# Mutating a nanobody against a Daejeonella lipocalin-like protein

The target is a lipocalin-like domain-containing protein from Daejeonella, possibly a single domain of it: MKSIIITLFISLTGTLSTFAQCEENAMLNTSKTNLADPSGEPIGVKDERTVLRFSKTAIMLNIDGVDRGELKIVSQSCNWTVPYKEGKSVIKAKLNDWDYTLTIEGKEGRVNLHVVKNESDDSILSMTVDKFEKMN

The starting nanobody, numbered sequentially along its chain, is: QVQLQESGGGLVQAGGSLRLSCAVSGIIFSEYDMYWYRQAPGKQRELVAIIFNNGGTHYADSAKGRFTISRDNTKNTVYLQMDNLKPEDTAVYYCNAKLVSSDYWGQGTQVTVSS

Structure prediction before any mutation:
């Protein structure tokens, strides 16, 4: 009368990679910027080449070949089931005294970028993404 | 330093017209989108009109058909032509210059429309 079943619980699940896609060096290109008011009503469209270059700590912004500044990343979240194609990132960043929220969402074969300047209610930027890829 | 100076405000009878001007210095004016806002006593500031750096325009519903925004990049100046003015157009009107990295405001000019 003694059965000691020592169940050795070996976790075979490796540590999930916490390397988030939004922490990689990456590039995002757009060619049109749609502007809407805070209620989402369209107010304009600009044809401009926007390039966002992501690093772990910053986003370098270039518009039509002109450097417009460095957004310092405050926080970010990342959930991509297919890297750069399907998923969502939300990035909070600062440029000068302004706070920005950048939302990148890949869904149904399209990637979209939304940008909100959190201290301003005047417009919401939305862009269809032409290219979103890892950089070396 | 960046300066935005509004002018052209004043007192006008209902049905009259005013032209506001905003002279801008200290920026590359042609790169900026230019905005007119207004704020009446006890109300929140509201958008009136936008002229984008490419010349495209947008008007708030209250301004459509009565107000015209324009810009002269050689004079670094944005204008608001206001026709058929109504008492509800009474407000301080503000000029605003926006770029992704910057957001500059003028001090405002008073417009008063008497009935």
């Amino acid at each position: 009368m003694k059965s000691i079943i020592i169940t050795l619980f070996i976790s075979l699940t490796g540590t999930l990679s916490t390397f988030a896609q939004c922490e990689e060096n990456a590039m995002l290109n757009t060619s049109k910027t749609n502007l809407a008011d805070p209620s989402g009503e369209p107010i304009g469209v600009k044809d401009e080449r926007t390039v966002l270059r992501f690093s772990k700590t910053a986003i370098m912004l270039n518009i039509d070949g002109v450097d417009r500044g460095e957004l310092k990343i405050v926080s970010q979240s990342c959930n991509w089931t297919v890297p750069y194609k399907e998923g969502k990132s939300v990035i909070k960043a600062k440029l000068n005294d302004w706070d920005y929220t950048l939302t990148i969402e890949g869904k149904e074969g399209r990637v979209n970028l939304h940008v909100v300047k959190n201290e301003s209610d005047d417009s919401i930027l939305s862009m269809t993404v032409d290219k979103f890829e890892k950089m070396n | 330093q960046v300066q935005l100076q509004e002018s052209g405000g004043g007192l006008v009878q209902a049905g009259g017209s005013l032209r506001l001007s905003c002279a801008v210095s200290g920026i590359i004016f042609s790169e900026y989108d230019m905005y007119w806002y207004r704020q009446a006593p006890g109300k929140q500031r509201e958008l009136v009109a936008i002229i984008f750096n490419n010349g495209g325009t947008h008007y708030a519903d209250s301004a459509k058909g009565r107000f015209t925004i324009s810009r002269d990049n050689t004079k670094n100046t944005v204008y608001l032509q206001m026709d058929n003015l109504k008492p509800e157009d009474t407000a301080v009107y503000y000029c605003n210059a926006k770029l992704v990295s910057s957001d500059y405001w003028g001090q405002g000019t008073q417009v008063t429309v008497s009935s």

All structures and outcomes here are computed, and none is measured in a laboratory.

1. With K98E in CDR3, the binder is predicted to bind more loosely than the starting design. The mutation reverses a charge, but neither version is placed reliably on the target, so contacts cannot explain the result.

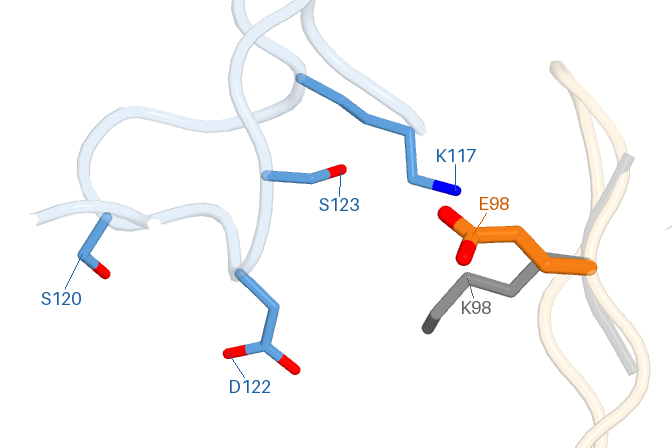
Binder K98E near target K117, S120, D122 and S123, with the old side chain gray, the new one orange and target residues blue. Throughout, dashed lines are the polar contacts of just the one model drawn; some don't hold up in repeat predictions, and the text doesn't count them.

2. N53G in CDR2 and K98F in CDR3 lower the predicted affinity. Two polar side chains give way to glycine and an aromatic ring, and the binding mode remains uncertain.

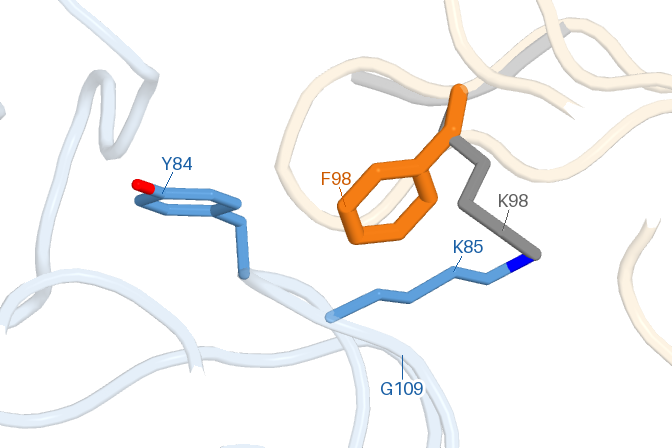
Binder K98F near target Y84, K85 and G109, with the old binder overlaid on the new pose.

3. Y35F in CDR1 and V100S in CDR3 are a predicted setback. One removes a hydroxyl and the other adds one, again with no dependable complex to interpret.

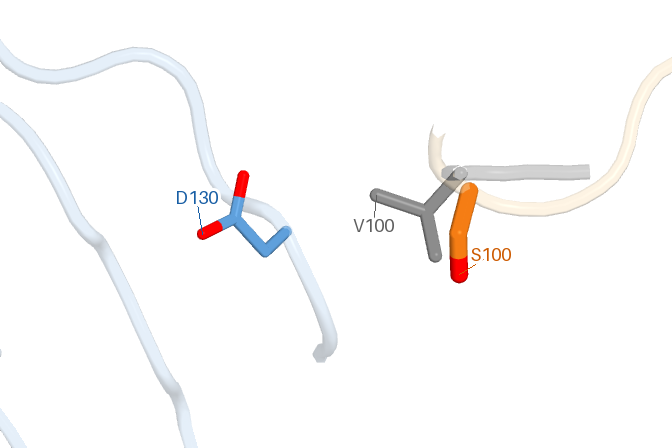
Binder V100S near target D130, with the old binder overlaid on the new pose.

4. For D33P in CDR1 with S101P and D103N in CDR3, the computed binding is weaker. Prolines restrict the backbone and two negative charges disappear, but the placement is too uncertain to suggest a cause.

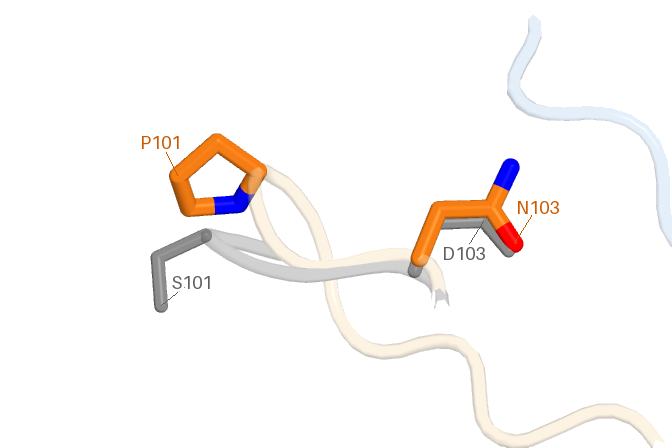
Binder S101P and D103N, with the old binder overlaid on the new pose.

5. After I28T in CDR1, the binder is expected to hold the target more tightly. A credible complex now emerges, although T28 makes no consistent contact with the target. The smaller, more polar residue may act indirectly, through the shape of its loop. This variant becomes the working design.

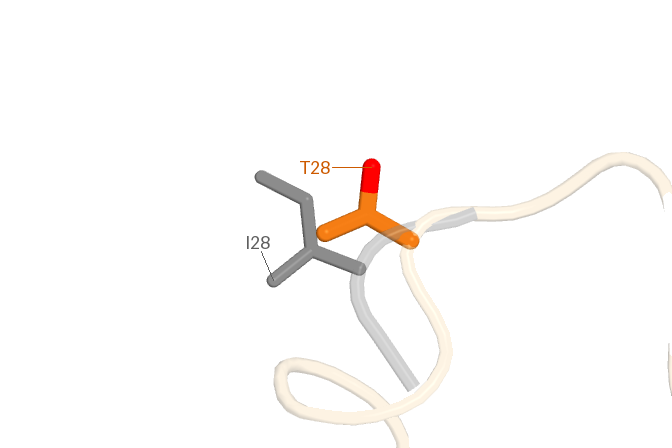
Binder I28T, with no target residue near enough to draw.

6. F52H in CDR2 with K98Y and S101D in CDR3 is strongly detrimental to predicted binding. In the working design, F52 rests against target L35, G44 and K46, and K98 only grazes target D122. Binder S101 lies against target L95, its backbone hydrogen-bonding to N96. The variant has no reliable placement. A more polar ring or a new charge beside a target leucine could be responsible, but the mutations cannot be separated.

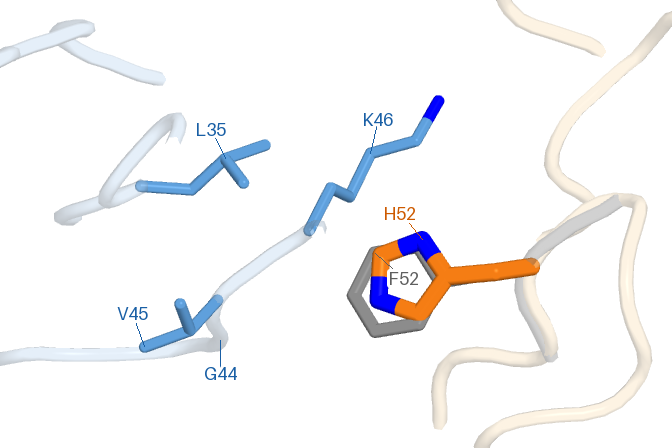
Binder F52H overlaid on the earlier pose, near target L35, G44, V45 and K46.

7. With E31L in CDR1 and V100T in CDR3, the binder is predicted to be far looser, and its position becomes uncertain. Binder E31 forms a salt bridge with target R68, which leucine cannot do. Binder V100 sits against target L61 and R68, with a backbone hydrogen bond to target Y100. Threonine keeps its shape but brings a hydroxyl into a greasy contact. Either change could account for the loss.

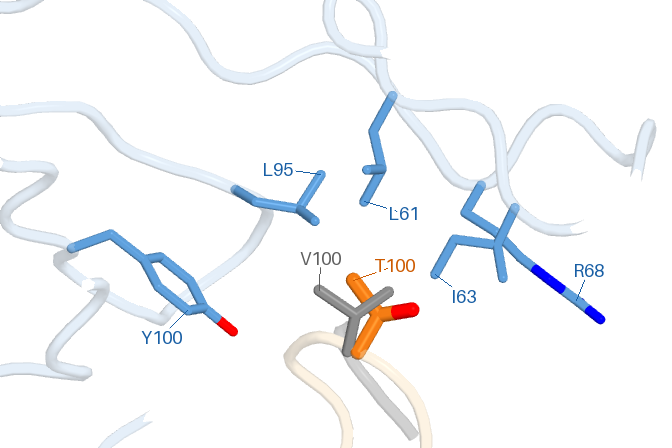
Binder V100T overlaid on the earlier pose, near target L61, I63, R68, L95 and Y100.

8. E31D in CDR1 and H58N in CDR2 greatly raise the predicted affinity. The shorter D31 keeps the salt bridge to target R68 and also nestles against it. Binder N58 gives up histidine's hydrogen bond to the target I43 backbone but touches both I43 and G44. Nearby, binder F52 gains contact with target V45, N53 hydrogen-bonds to target K46, and N54 to the target D47 backbone. The smaller side chains may let CDR2 settle along this strand. Both are carried forward, with neither credited alone.

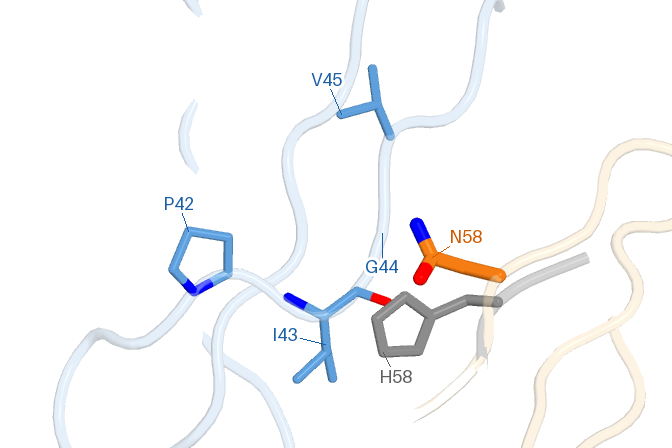
Binder H58N near target P42, I43, G44 and V45.

9. D33Q in CDR1, N58H in CDR2 and S101V in CDR3 are a large predicted setback, leaving no trustworthy complex. Glutamine cannot keep the salt bridge from binder D33 to target K46. Histidine reverses part of step 8, and valine adds branching beside target L95 and N96. The lost charge is a plausible cause, though it is not isolated.

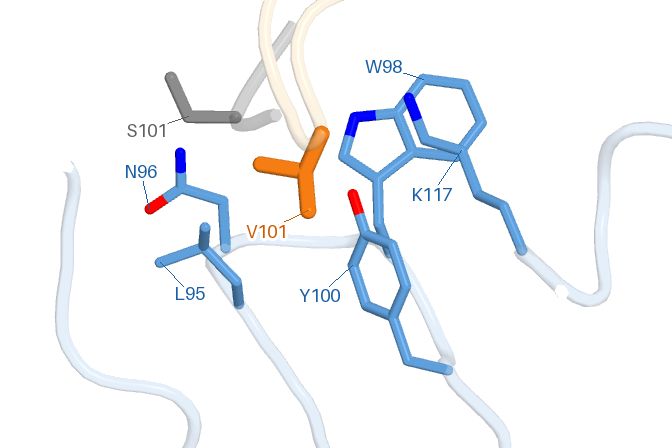
Binder S101V overlaid on the earlier pose, near target L95, N96, W98, Y100 and K117.

10. For F52Y alone, the computed binding is much weaker. The phenylalanine lies against target L35, V45 and K46, and one added hydroxyl is enough to unsettle the modelled complex. This suggests a snug, largely nonpolar site with no room or partner for that group.

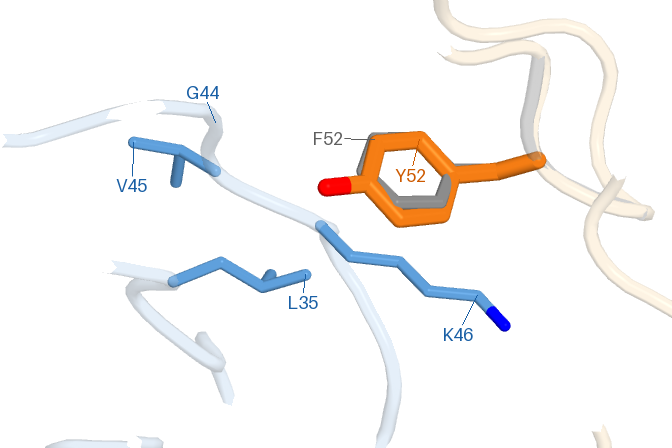
Binder F52Y overlaid on the earlier pose, near target L35, G44, V45 and K46.

11. After D31T, N54Y and V100F, one in each CDR, the binder is expected to hold far more loosely and has no clear placement. Threonine removes the charge paired with target R68. Tyrosine replaces the asparagine bonded to the target D47 backbone. Phenylalanine may crowd the space valine fills among target L61, R68, L95 and Y100. Any of these could contribute.

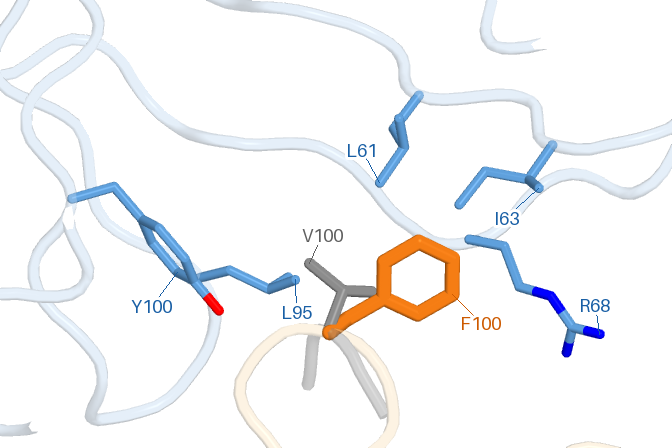
Binder V100F overlaid on the earlier pose, near target L61, I63, R68, L95 and Y100.

12. V100G, S102D and D103N, all in CDR3, are highly detrimental to predicted binding, and the complex again becomes uncertain. Binder S102 only brushes target W98 and K117, while D103 leans on W98. Glycine removes valine's extensive nonpolar contact and makes the loop more flexible, so it is the likeliest cause.

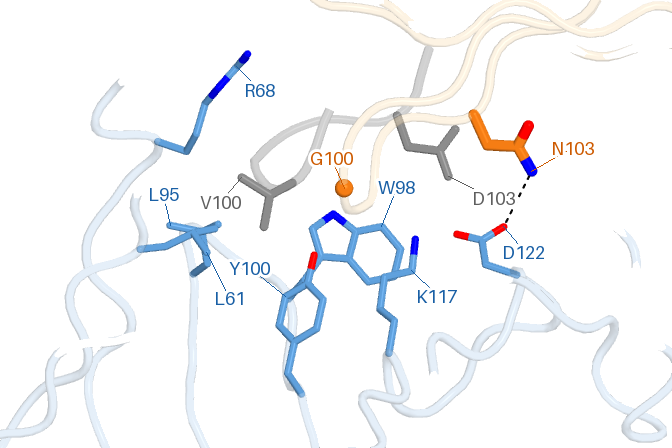
Binder V100G and D103N near target L61, R68, L95, W98, Y100, K117 and D122.

13. With L99Y, S102D and D103S in CDR3, the binder is predicted to be tighter, and all three enter the working design. Y99 lies against target R68 as leucine does, D102 has no lasting contact, and S103 leaves target W98 to skim K117 and D122. Binder S101 gains a hydrogen bond to target N96 and a backbone bond to K117. These may outweigh the losses: D31 no longer nestles against R68, and V100 loses its contact with target L95 and its backbone bond to Y100.

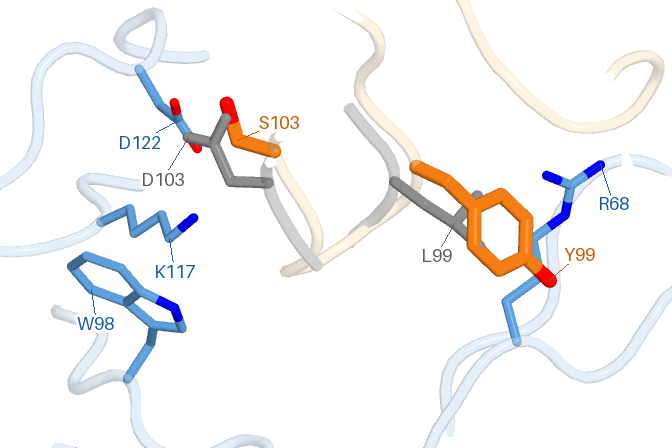
Binder D103S and L99Y near target R68, W98, K117 and D122.

14. S101Q and S103H reduce the predicted affinity. Q101 keeps the contact with target L95 and the backbone bond to K117, but loses the hydrogen bond to N96 and the contact with target Y100. H103 settles against target W98. Serine's short reach seems better matched to N96, although histidine may share responsibility.

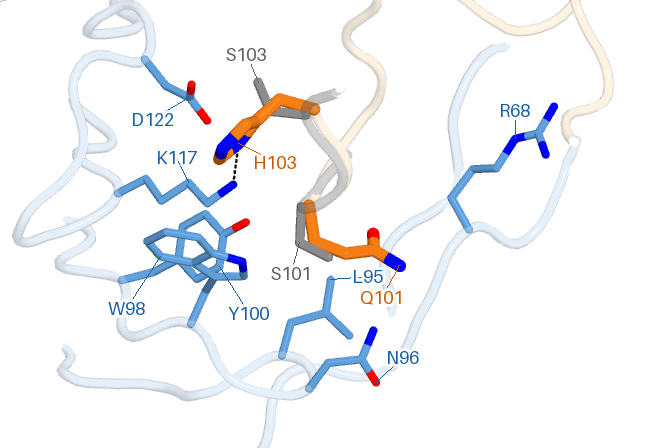
Binder S101Q and S103H near target R68, L95, N96, W98, Y100, K117 and D122.

15. Y35F in CDR1 with Y99L and S103N in CDR3 is a predicted improvement, and all three are kept. N103 hydrogen-bonds to target D122 and lies against it, plausibly because its neutral amide can donate to the carboxylate. Binder F35 remains marginal, near target L35, and L99 keeps the R68 contact. Binder D31 and D33 gain close contact with target R68 and K46, respectively, while K98 loses its contact with D122. Since D102 and N103 are tolerated together here, suspicion in step 12 falls further on V100G.

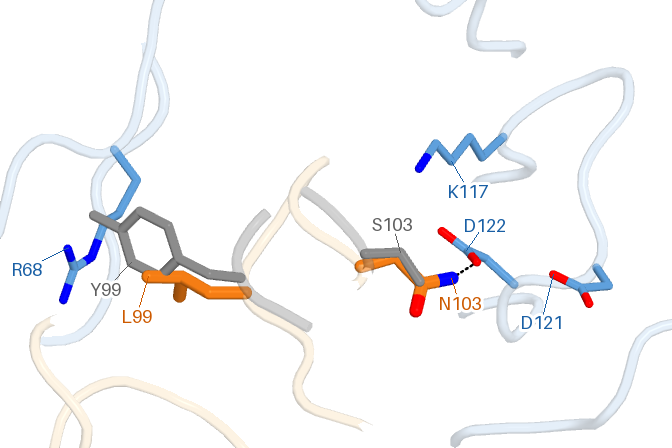
Binder S103N and Y99L near target R68, K117, D121 and D122.

16. For F52W in CDR2 with V100E and S101R in CDR3, the computed binding is far weaker. W52 adds contact with target G44, and both it and N58 hydrogen-bond to the target V45 backbone. However, E100 trades valine's contacts with target L61 and R68 for a hydrogen bond to Y100. R101 abandons target L95, N96 and K117 for W98. Binder D31 loses R68, salt bridge included, and D33 fits less closely against K46. The damage therefore appears to stem from the charged CDR3 residues, though tryptophan is never tested alone.

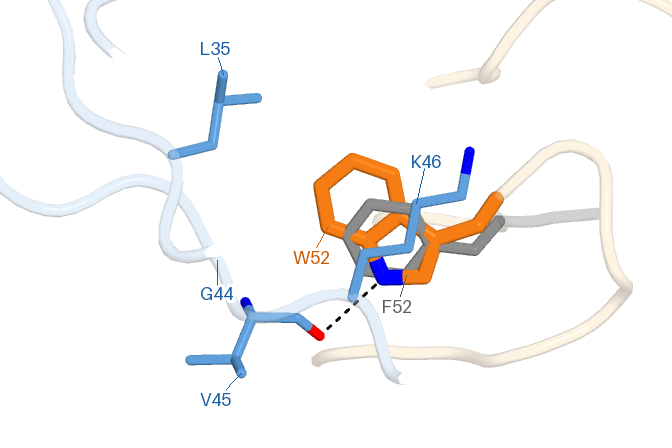
Binder F52W near target L35, G44, V45 and K46.

The best design overall comes from step 15 and carries I28T, E31D, Y35F, H58N, S102D and D103N. It has a confidently modelled interface and is predicted to bind far better than the start. Its sequence is: QVQLQESGGGLVQAGGSLRLSCAVSGITFSDYDMFWYRQAPGKQRELVAIIFNNGGTNYADSAKGRFTISRDNTKNTVYLQMDNLKPEDTAVYYCNAKLVSDNYWGQGTQVTVSS

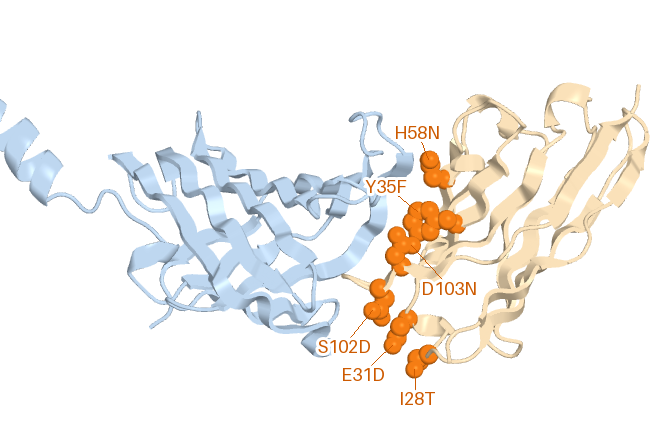
The final complex, with the target pale blue, the binder pale orange and side chains that differ from the start as orange spheres.

Against this target, the predictions favor aspartates at binder positions 31 and 33, paired with target R68 and K46. Along the target's I43–D47 strand, they favor phenylalanine at binder 52 and hydrogen-bonding asparagines at 53, 54 and 58. Binder I50 and framework L47 cover target I43, and framework R45 pairs with target D121, though none of these three is varied.

In CDR3, the predictions favor a compact nonpolar valine at 100 against target L61 and R68, a small serine at 101 bonding to target N96 and K117, and asparagine at 103 facing target D122. Position 99 accepts leucine or tyrosine, and threonine at 28 helps without a steady contact. The clearest change to avoid is tyrosine at 52. On the weaker evidence of combined mutations, the predictions also disfavor removing the negative charge at 31 or 33, or replacing binder V100 or S101.